# Shaping a nanobody interface against a TonB C-terminal domain protein

A phenylalanine in a loop marks the binding site on this TonB C-terminal domain-containing protein from Cytophagales. Nearby strands present a mixture of charged, polar and nonpolar side chains.

Target sequence: MRRNRFLLVVYFCFMTTLCFGNEVVSDTLKNPKDHPNDIIFISVVDKWPEYIGGQKEMYKFISENVNQAVATKKGMVNLRFVIEKDGSIGDVEILRSLCPTCDEEAKRVIKLMPKWKPGQVNYRHVRCYYHMPIVFK

Starting nanobody: QVQLQESGGGLVQPGGSLRLSCAASGFTSDNSYMYWVRQAPEKGLEWVSTIFVYSNKTYYKDSVKGRFTVSRDNAKNTLYLQMNSLKPEDAAQYYCATHNYMQQQKLYRGQGTQVTVSS

The predicted pose of the binder on its target:
Amino acid sequence: MRRNRFLLVVYFCFMTTLCFGNEVVSDTLKNPKDHPNDIIFISVVDKWPEYIGGQKEMYKFISENVNQAVATKKGMVNLRFVIEKDGSIGDVEILRSLCPTCDEEAKRVIKLMPKWKPGQVNYRHVRCYYHMPIVFK
Amino acid sequence: QVQLQESGGGLVQPGGSLRLSCAASGFTSDNSYMYWVRQAPEKGLEWVSTIFVYSNKTYYKDSVKGRFTVSRDNAKNTLYLQMNSLKPEDAAQYYCATHNYMQQQKLYRGQGTQVTVSS
């Protein structure tokens, strides 16, 4: 990893790593409440939100809970949802619709998820968007 | 692999305007977000604006809302940031970034372009 937090940061240091930057410089990003309605895009988080057990367990949960029979088309519903500071699921938004019944089923399954590990900025839990598809085969 | 090249930075007076460009090459998908982020000296990386490639829906940091406009040229695979009414606090290295949410949260970022605002 290059040490040049303010010169050039290429590897790990997209995290610029508010933990590793000049402490004075990070005040505007130390408190996630100072950024767009306190919901953070993953482009600036130090740690991304994570389903407990990782993506394999997340997709297993989805496959066990999605009712494939509601789909009138094969494809994907693309969703965005908020992972809250406590890991619970907040607002769920359809970004790319597949079919009305697909969309409602996708939202239902996302809302059933157990708590996640929340995203972090500067060791603080943040409200963070997470994006994923729900696939209808 | 996605490659991003920012351009259009420079020196401008307070109240002035600049338009940044980000030329994307390699694979770009409808399942992508594209971002403008910036970093001022001794500050962390700060989110500025987002566009969702599929819908062209846009999002802005509150402090730039009404002054900055993000857009994308459908034919050129190029992201733009029109920056109007520039303030000294907007001075930073500006980066274009993209992530395809179908691909495990991998984020690609360019090398950046410098915006300097001085009276």

All structures and binding effects described here come from computation, not experiment. Residues are numbered sequentially along each chain, without an antibody numbering scheme. Mutations are always in the binder, and each design is compared with its parent, the best design so far.

## Design 1: Asn31Asp

Under Asn31Asp, predicted affinity goes up. In CDR1, Asn31 only grazes the target's Asn78 and Arg96, whereas aspartate hydrogen-bonds to the first and forms a salt bridge with the second. Charge pairing probably explains the gain, although the binder also shifts, pairing its Lys65 with target Asp34. This design becomes the parent.

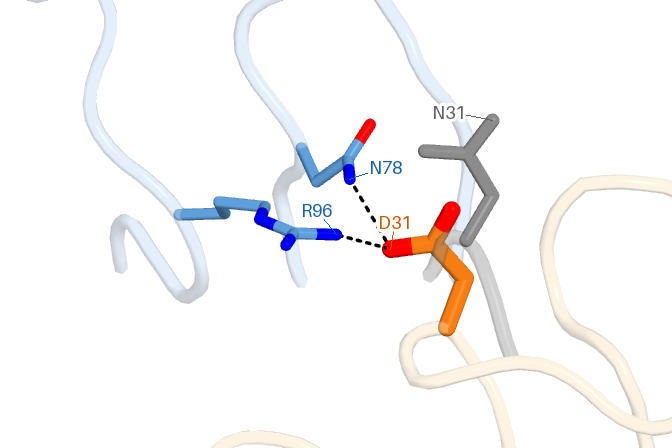
Asn31Asp beside target Asn78 and Arg96, with the old side chain gray, the new one orange and target residues blue. Only one of the repeated predictions is pictured each time, with dashes for its possible hydrogen bonds; the discussion ignores those that don't recur across predictions.

## Design 2: Tyr35Trp, Phe52Tyr and Tyr59Glu

The variant with Tyr35Trp, Phe52Tyr and Tyr59Glu is predicted to bind more tightly than the parent. Trp35 in CDR1 keeps contact with the target loop at Phe41 and Ser43 and adds Ile42. In CDR2, Tyr52 stays against target Leu95 and gains hydrogen bonds to Arg80 and His131. Glu59 gives up packing against target Asp34 and Phe41, but turns a hydrogen bond to Arg80 into a salt bridge.

The binder moves, and its Asp30 and Tyr33 lose contacts. No single mutation can take the credit, and all three carry forward.

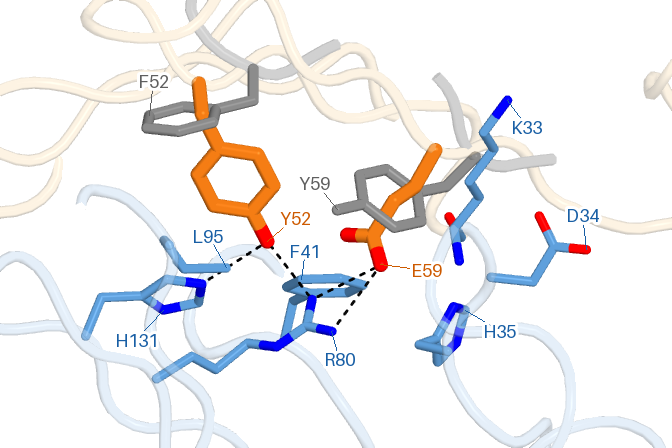
Tyr59Glu and Phe52Tyr, with target residues including Phe41, Arg80, Leu95 and His131.

## Design 3: Thr50Val

Relative to the parent, Thr50Val strengthens the modelled association. Thr50 in CDR2 hardly reaches target Phe41, while valine settles against the ring as the binder adjusts its position. Replacing a hydroxyl with a methyl likely suits this nonpolar neighbor. Val50 is kept.

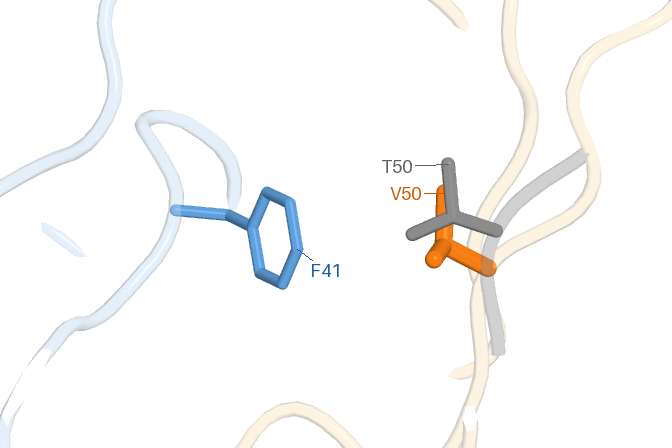
Thr50Val next to target Phe41.

## Design 4: Tyr54Phe

After Tyr54Phe, the binder is expected to bind about as before. Either ring at this CDR2 position lies against target Arg96, and phenylalanine also touches Leu95. The hydroxyl seems to contribute little, and the parent stands.

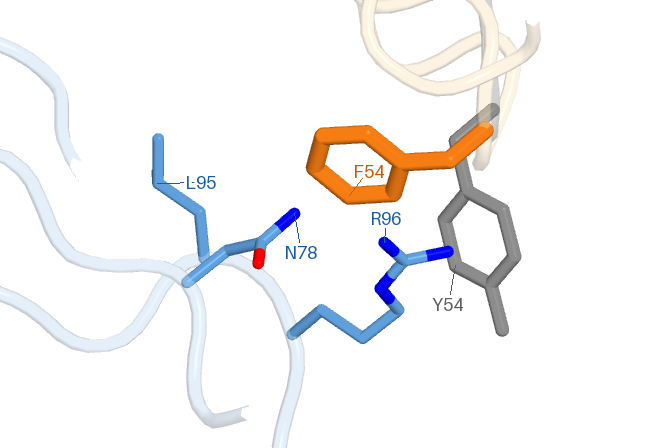
Tyr54Phe near target Asn78, Leu95 and Arg96.

## Design 5: Tyr52Glu

Under Tyr52Glu, computed affinity holds roughly steady. Position 52 loses its hydrogen bonds to target Arg80 and His131 and its packing against Leu95. In a shifted pose, glutamate instead forms a salt bridge with target Arg96, which may offset those losses. Tyr52 stays.

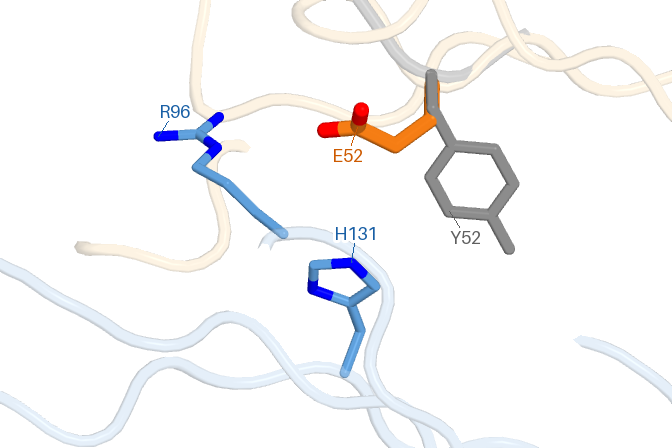
Tyr52Glu with target Arg96 and His131, the old binder overlaid on the new pose.

## Design 6: Gln104Gly

Taken alone, Gln104Gly is predicted to leave binding about as tight as the parent's. Gln104 in CDR3 rests against Gln55 in a target helix, whereas glycine only brushes that residue and Trp48. The side chain appears dispensable in this parent, which remains unchanged.

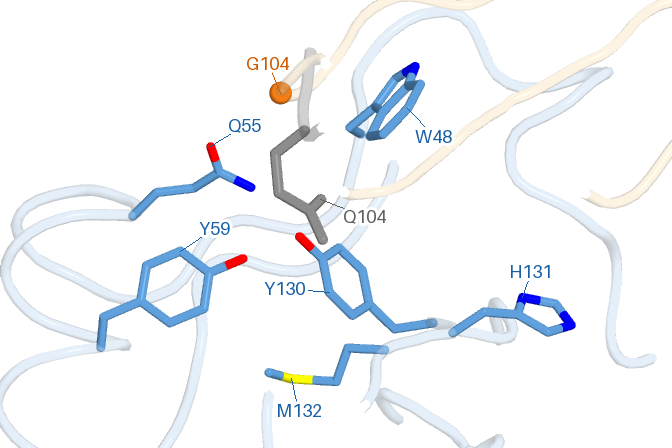
Gln104Gly among target residues including Trp48, Gln55 and Tyr130.

## Design 7: Glu59His

Relative to the parent, Glu59His weakens the predicted association. Histidine hydrogen-bonds to target Arg80 but, being mostly neutral, cannot replace the salt bridge. This suggests that the negative charge itself matters, and Glu59 is retained.

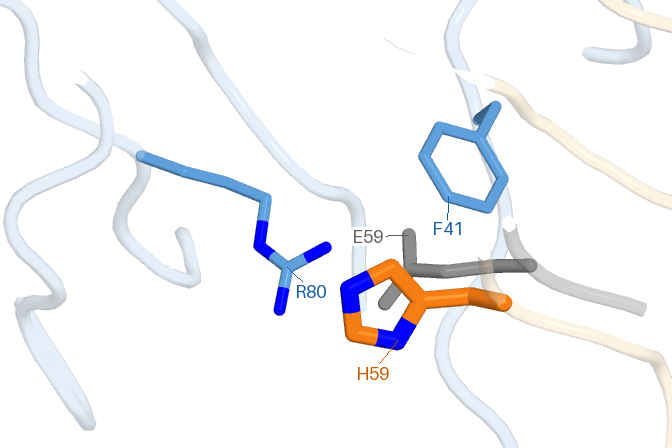
Glu59His beside target Phe41 and Arg80.

## Design 8: Trp35Tyr, Tyr54Trp and His99Met

After Trp35Tyr, Tyr54Trp and His99Met, the binder is expected to bind tighter. Position 35 returns to tyrosine and lets go of target Ile42. The larger Trp54 covers target Leu95 as well as Arg96, and hydrogen-bonds to the Leu95 backbone. In CDR3, Met99 meets target Ile42 and Trp48 as histidine does, but its flexible, nonpolar chain may suit them better.

Elsewhere, binder Tyr101 trades a hydrogen bond to target Asn78 for one to the Leu79 backbone. The contributions cannot be separated, and all three mutations enter the parent.

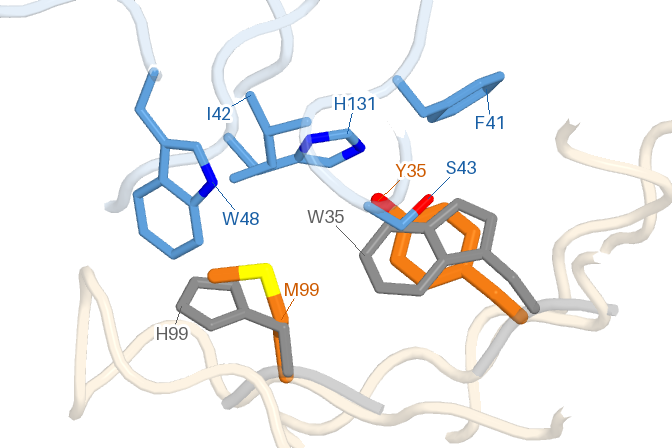
Trp35Tyr and His99Met, with target Phe41, Ile42, Ser43, Trp48 and His131.

## Design 9: Glu59Gln, Met99Trp and Gln104His

Under Glu59Gln, Met99Trp and Gln104His, predicted affinity falls sharply. Gln59 touches target Phe41 but reduces the Arg80 salt bridge to a hydrogen bond. Trp99 still contacts target Ile42 and Trp48, though with more bulk. His104 loses the contacts that glutamine makes in this parent with target Met132 and the His131 backbone.

The binder also shifts, separating its Lys57 from target Glu93. The lost charge at 59 echoes Design 7, but any of the mutations may contribute. None is kept.

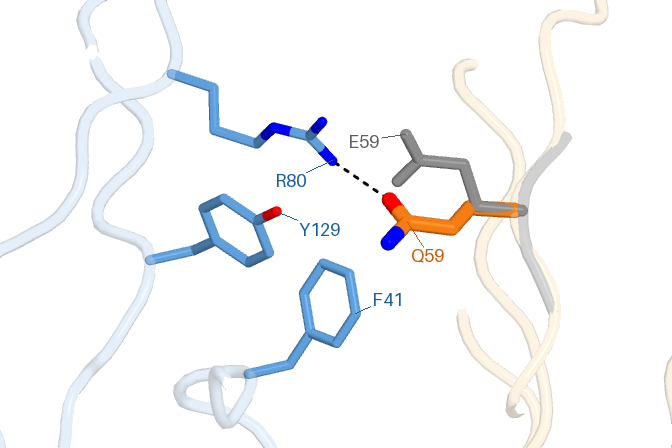
Glu59Gln with target Phe41, Arg80 and Tyr129, the old binder overlaid on the new pose.

## Design 10: Asp30Glu, Tyr35Arg and Tyr101Gly

The variant with Asp30Glu, Tyr35Arg and Tyr101Gly is predicted to bind far less tightly than the parent. Either acid at CDR1 position 30 only skims target Arg96. Arg35 stays against target Phe41 and Ser43 and hydrogen-bonds to the serine, but brings charge to a largely nonpolar loop.

Glycine removes the CDR3 ring that lies across target Asn78, Leu79, His131, Met132 and Pro133, leaving no lasting contact. That is a plausible main cause, though it is not isolated here. The parent stands.

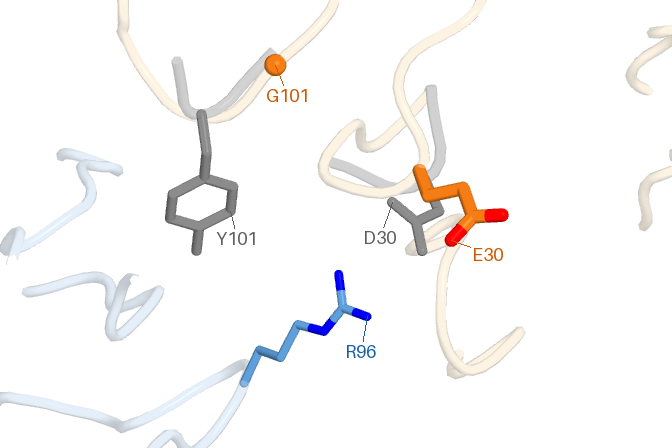
Tyr101Gly and Asp30Glu with target Arg96, the old binder overlaid on the new pose.

## Design 11: Tyr101Arg

Relative to the parent, Tyr101Arg weakens the computed association. Of the ring's target partners, arginine keeps only Asn78, and it places a positive charge near Arg96. Lost packing and repulsion probably both count against it, and it is set aside.

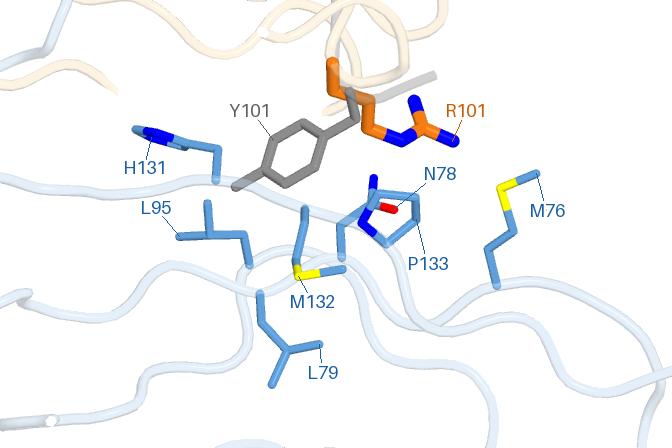
Tyr101Arg among target residues including Asn78, Leu79, His131 and Met132.

## Design 12: Gln105Ile

After Gln105Ile, the binder is expected to bind more loosely. Gln105 in CDR3 fits against target Trp48 and Gln55, which isoleucine scarcely reaches. The shorter, branched chain apparently fits less well despite being more hydrophobic. Gln105 stays.

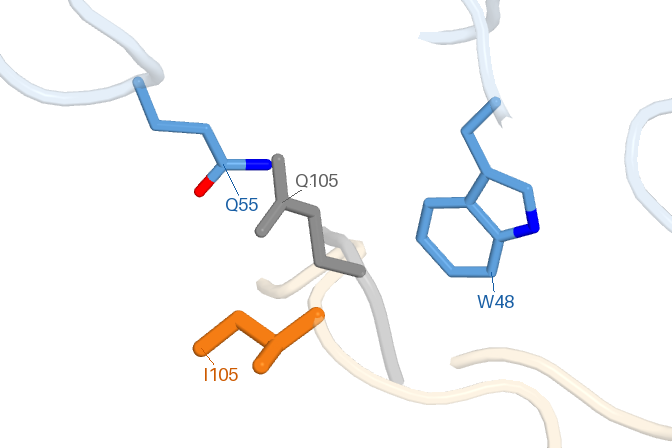
Gln105Ile near target Trp48 and Gln55.

## Design 13: Tyr101Phe

Under Tyr101Phe, predicted affinity rises. The ring keeps target Asn78, His131 and Met132 and gains Leu95, while leaving Pro133 and Leu79, including the backbone hydrogen bond. Binder Asp31 also gains a hydrogen bond to target Asn78. One reading is that the hydroxyl's bond does not repay the cost of removing that group from water. Phe101 is carried forward.

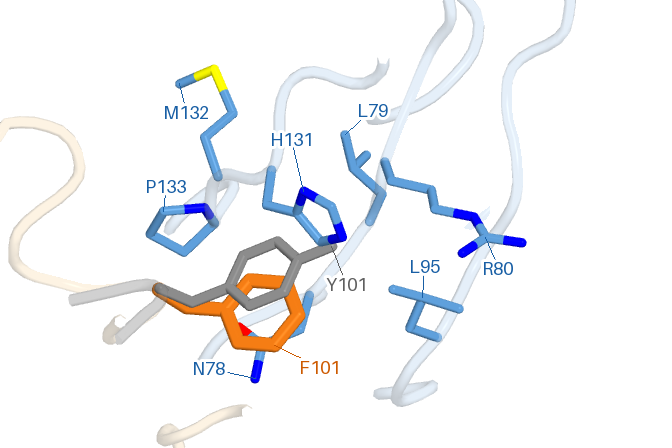
Tyr101Phe among target residues including Asn78, Leu79, Leu95, His131 and Met132.

## Design 14: Asp31Asn, Tyr33His and Leu107Phe

The variant with Asp31Asn, Tyr33His and Leu107Phe is predicted to bind much less tightly than the parent. Asn31 loses the hydrogen bond to target Asn78 and the salt bridge with Arg96. His33 in CDR1 still meets target His131, and Phe107 in CDR3 still meets Ser43 and Trp48. Design 1 points to the lost aspartate as one cause, but the pose changes and the other mutations may add to the penalty. All are discarded.

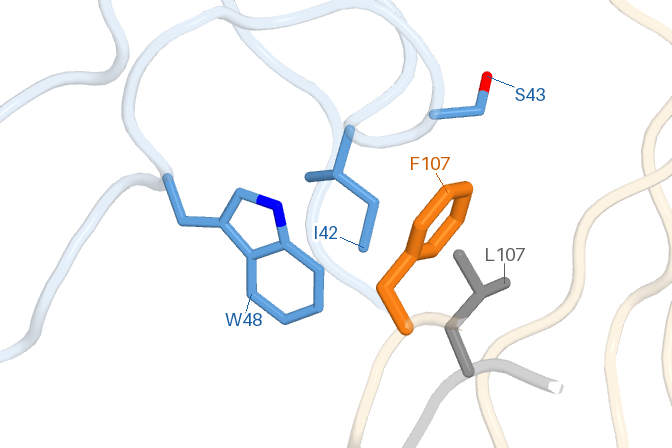
Leu107Phe beside target Ile42, Ser43 and Trp48.

## Design 15: Tyr35His, Tyr52Trp and Phe101His

Relative to the parent, Tyr35His, Tyr52Trp and Phe101His greatly weaken the modelled association. His35 keeps contact with target Phe41 and Ser43. Trp52 preserves the packing but loses the hydrogen bonds to target Arg80 and His131. His101 leaves target Asn78 and Leu95 for Pro133, and the binder shifts. More polar rings at 35 and 101 may suit their nonpolar neighbors poorly, although the effects are entangled. The parent is retained.

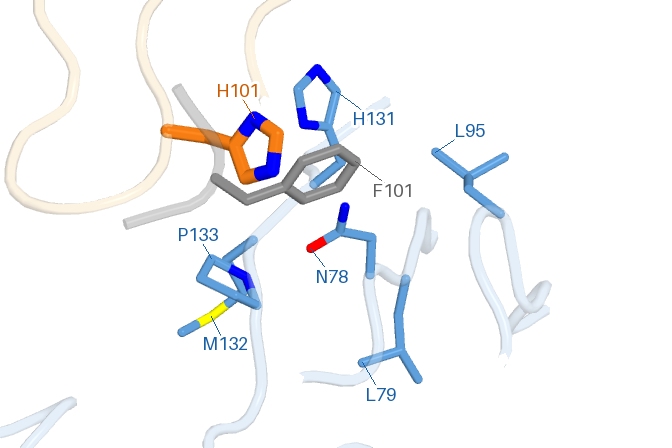
Phe101His among target residues including Asn78, Leu95, His131 and Pro133.

## What the target asks of a binder

Design 13 is the best overall and is predicted to bind far more tightly than the starting nanobody. It carries Asn31Asp, Thr50Val, Phe52Tyr, Tyr54Trp, Tyr59Glu, His99Met and Tyr101Phe.

Final sequence: QVQLQESGGGLVQPGGSLRLSCAASGFTSDDSYMYWVRQAPEKGLEWVSVIYVWSNKTEYKDSVKGRFTVSRDNAKNTLYLQMNSLKPEDAAQYYCATMNFMQQQKLYRGQGTQVTVSS

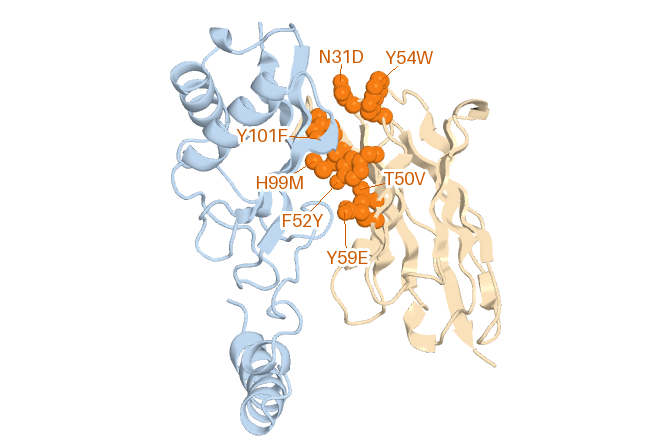
The final complex, with the target pale blue, the binder pale orange and side chains that differ from the start as orange spheres.

The predictions favor acidic side chains facing the target's arginines: Asp31 for Arg96 and Glu59 for Arg80. They also favor a nonpolar aromatic ring at binder position 101 against the strands, valine at 50 against target Phe41, and glutamine over isoleucine at 105.

Binder Tyr35, Trp47, Met99 and Leu107 cover the target's loop residues, while Tyr52 and Trp54 lie on the strands. The benefits of Tyr52, Trp54 and Met99 are never isolated, and positions 52, 54 and 104 each tolerate a substitution in an earlier parent.

The predictions argue against neutralizing either acid, putting positive charge near target Arg96, or giving up the broad ring packing at binder position 101.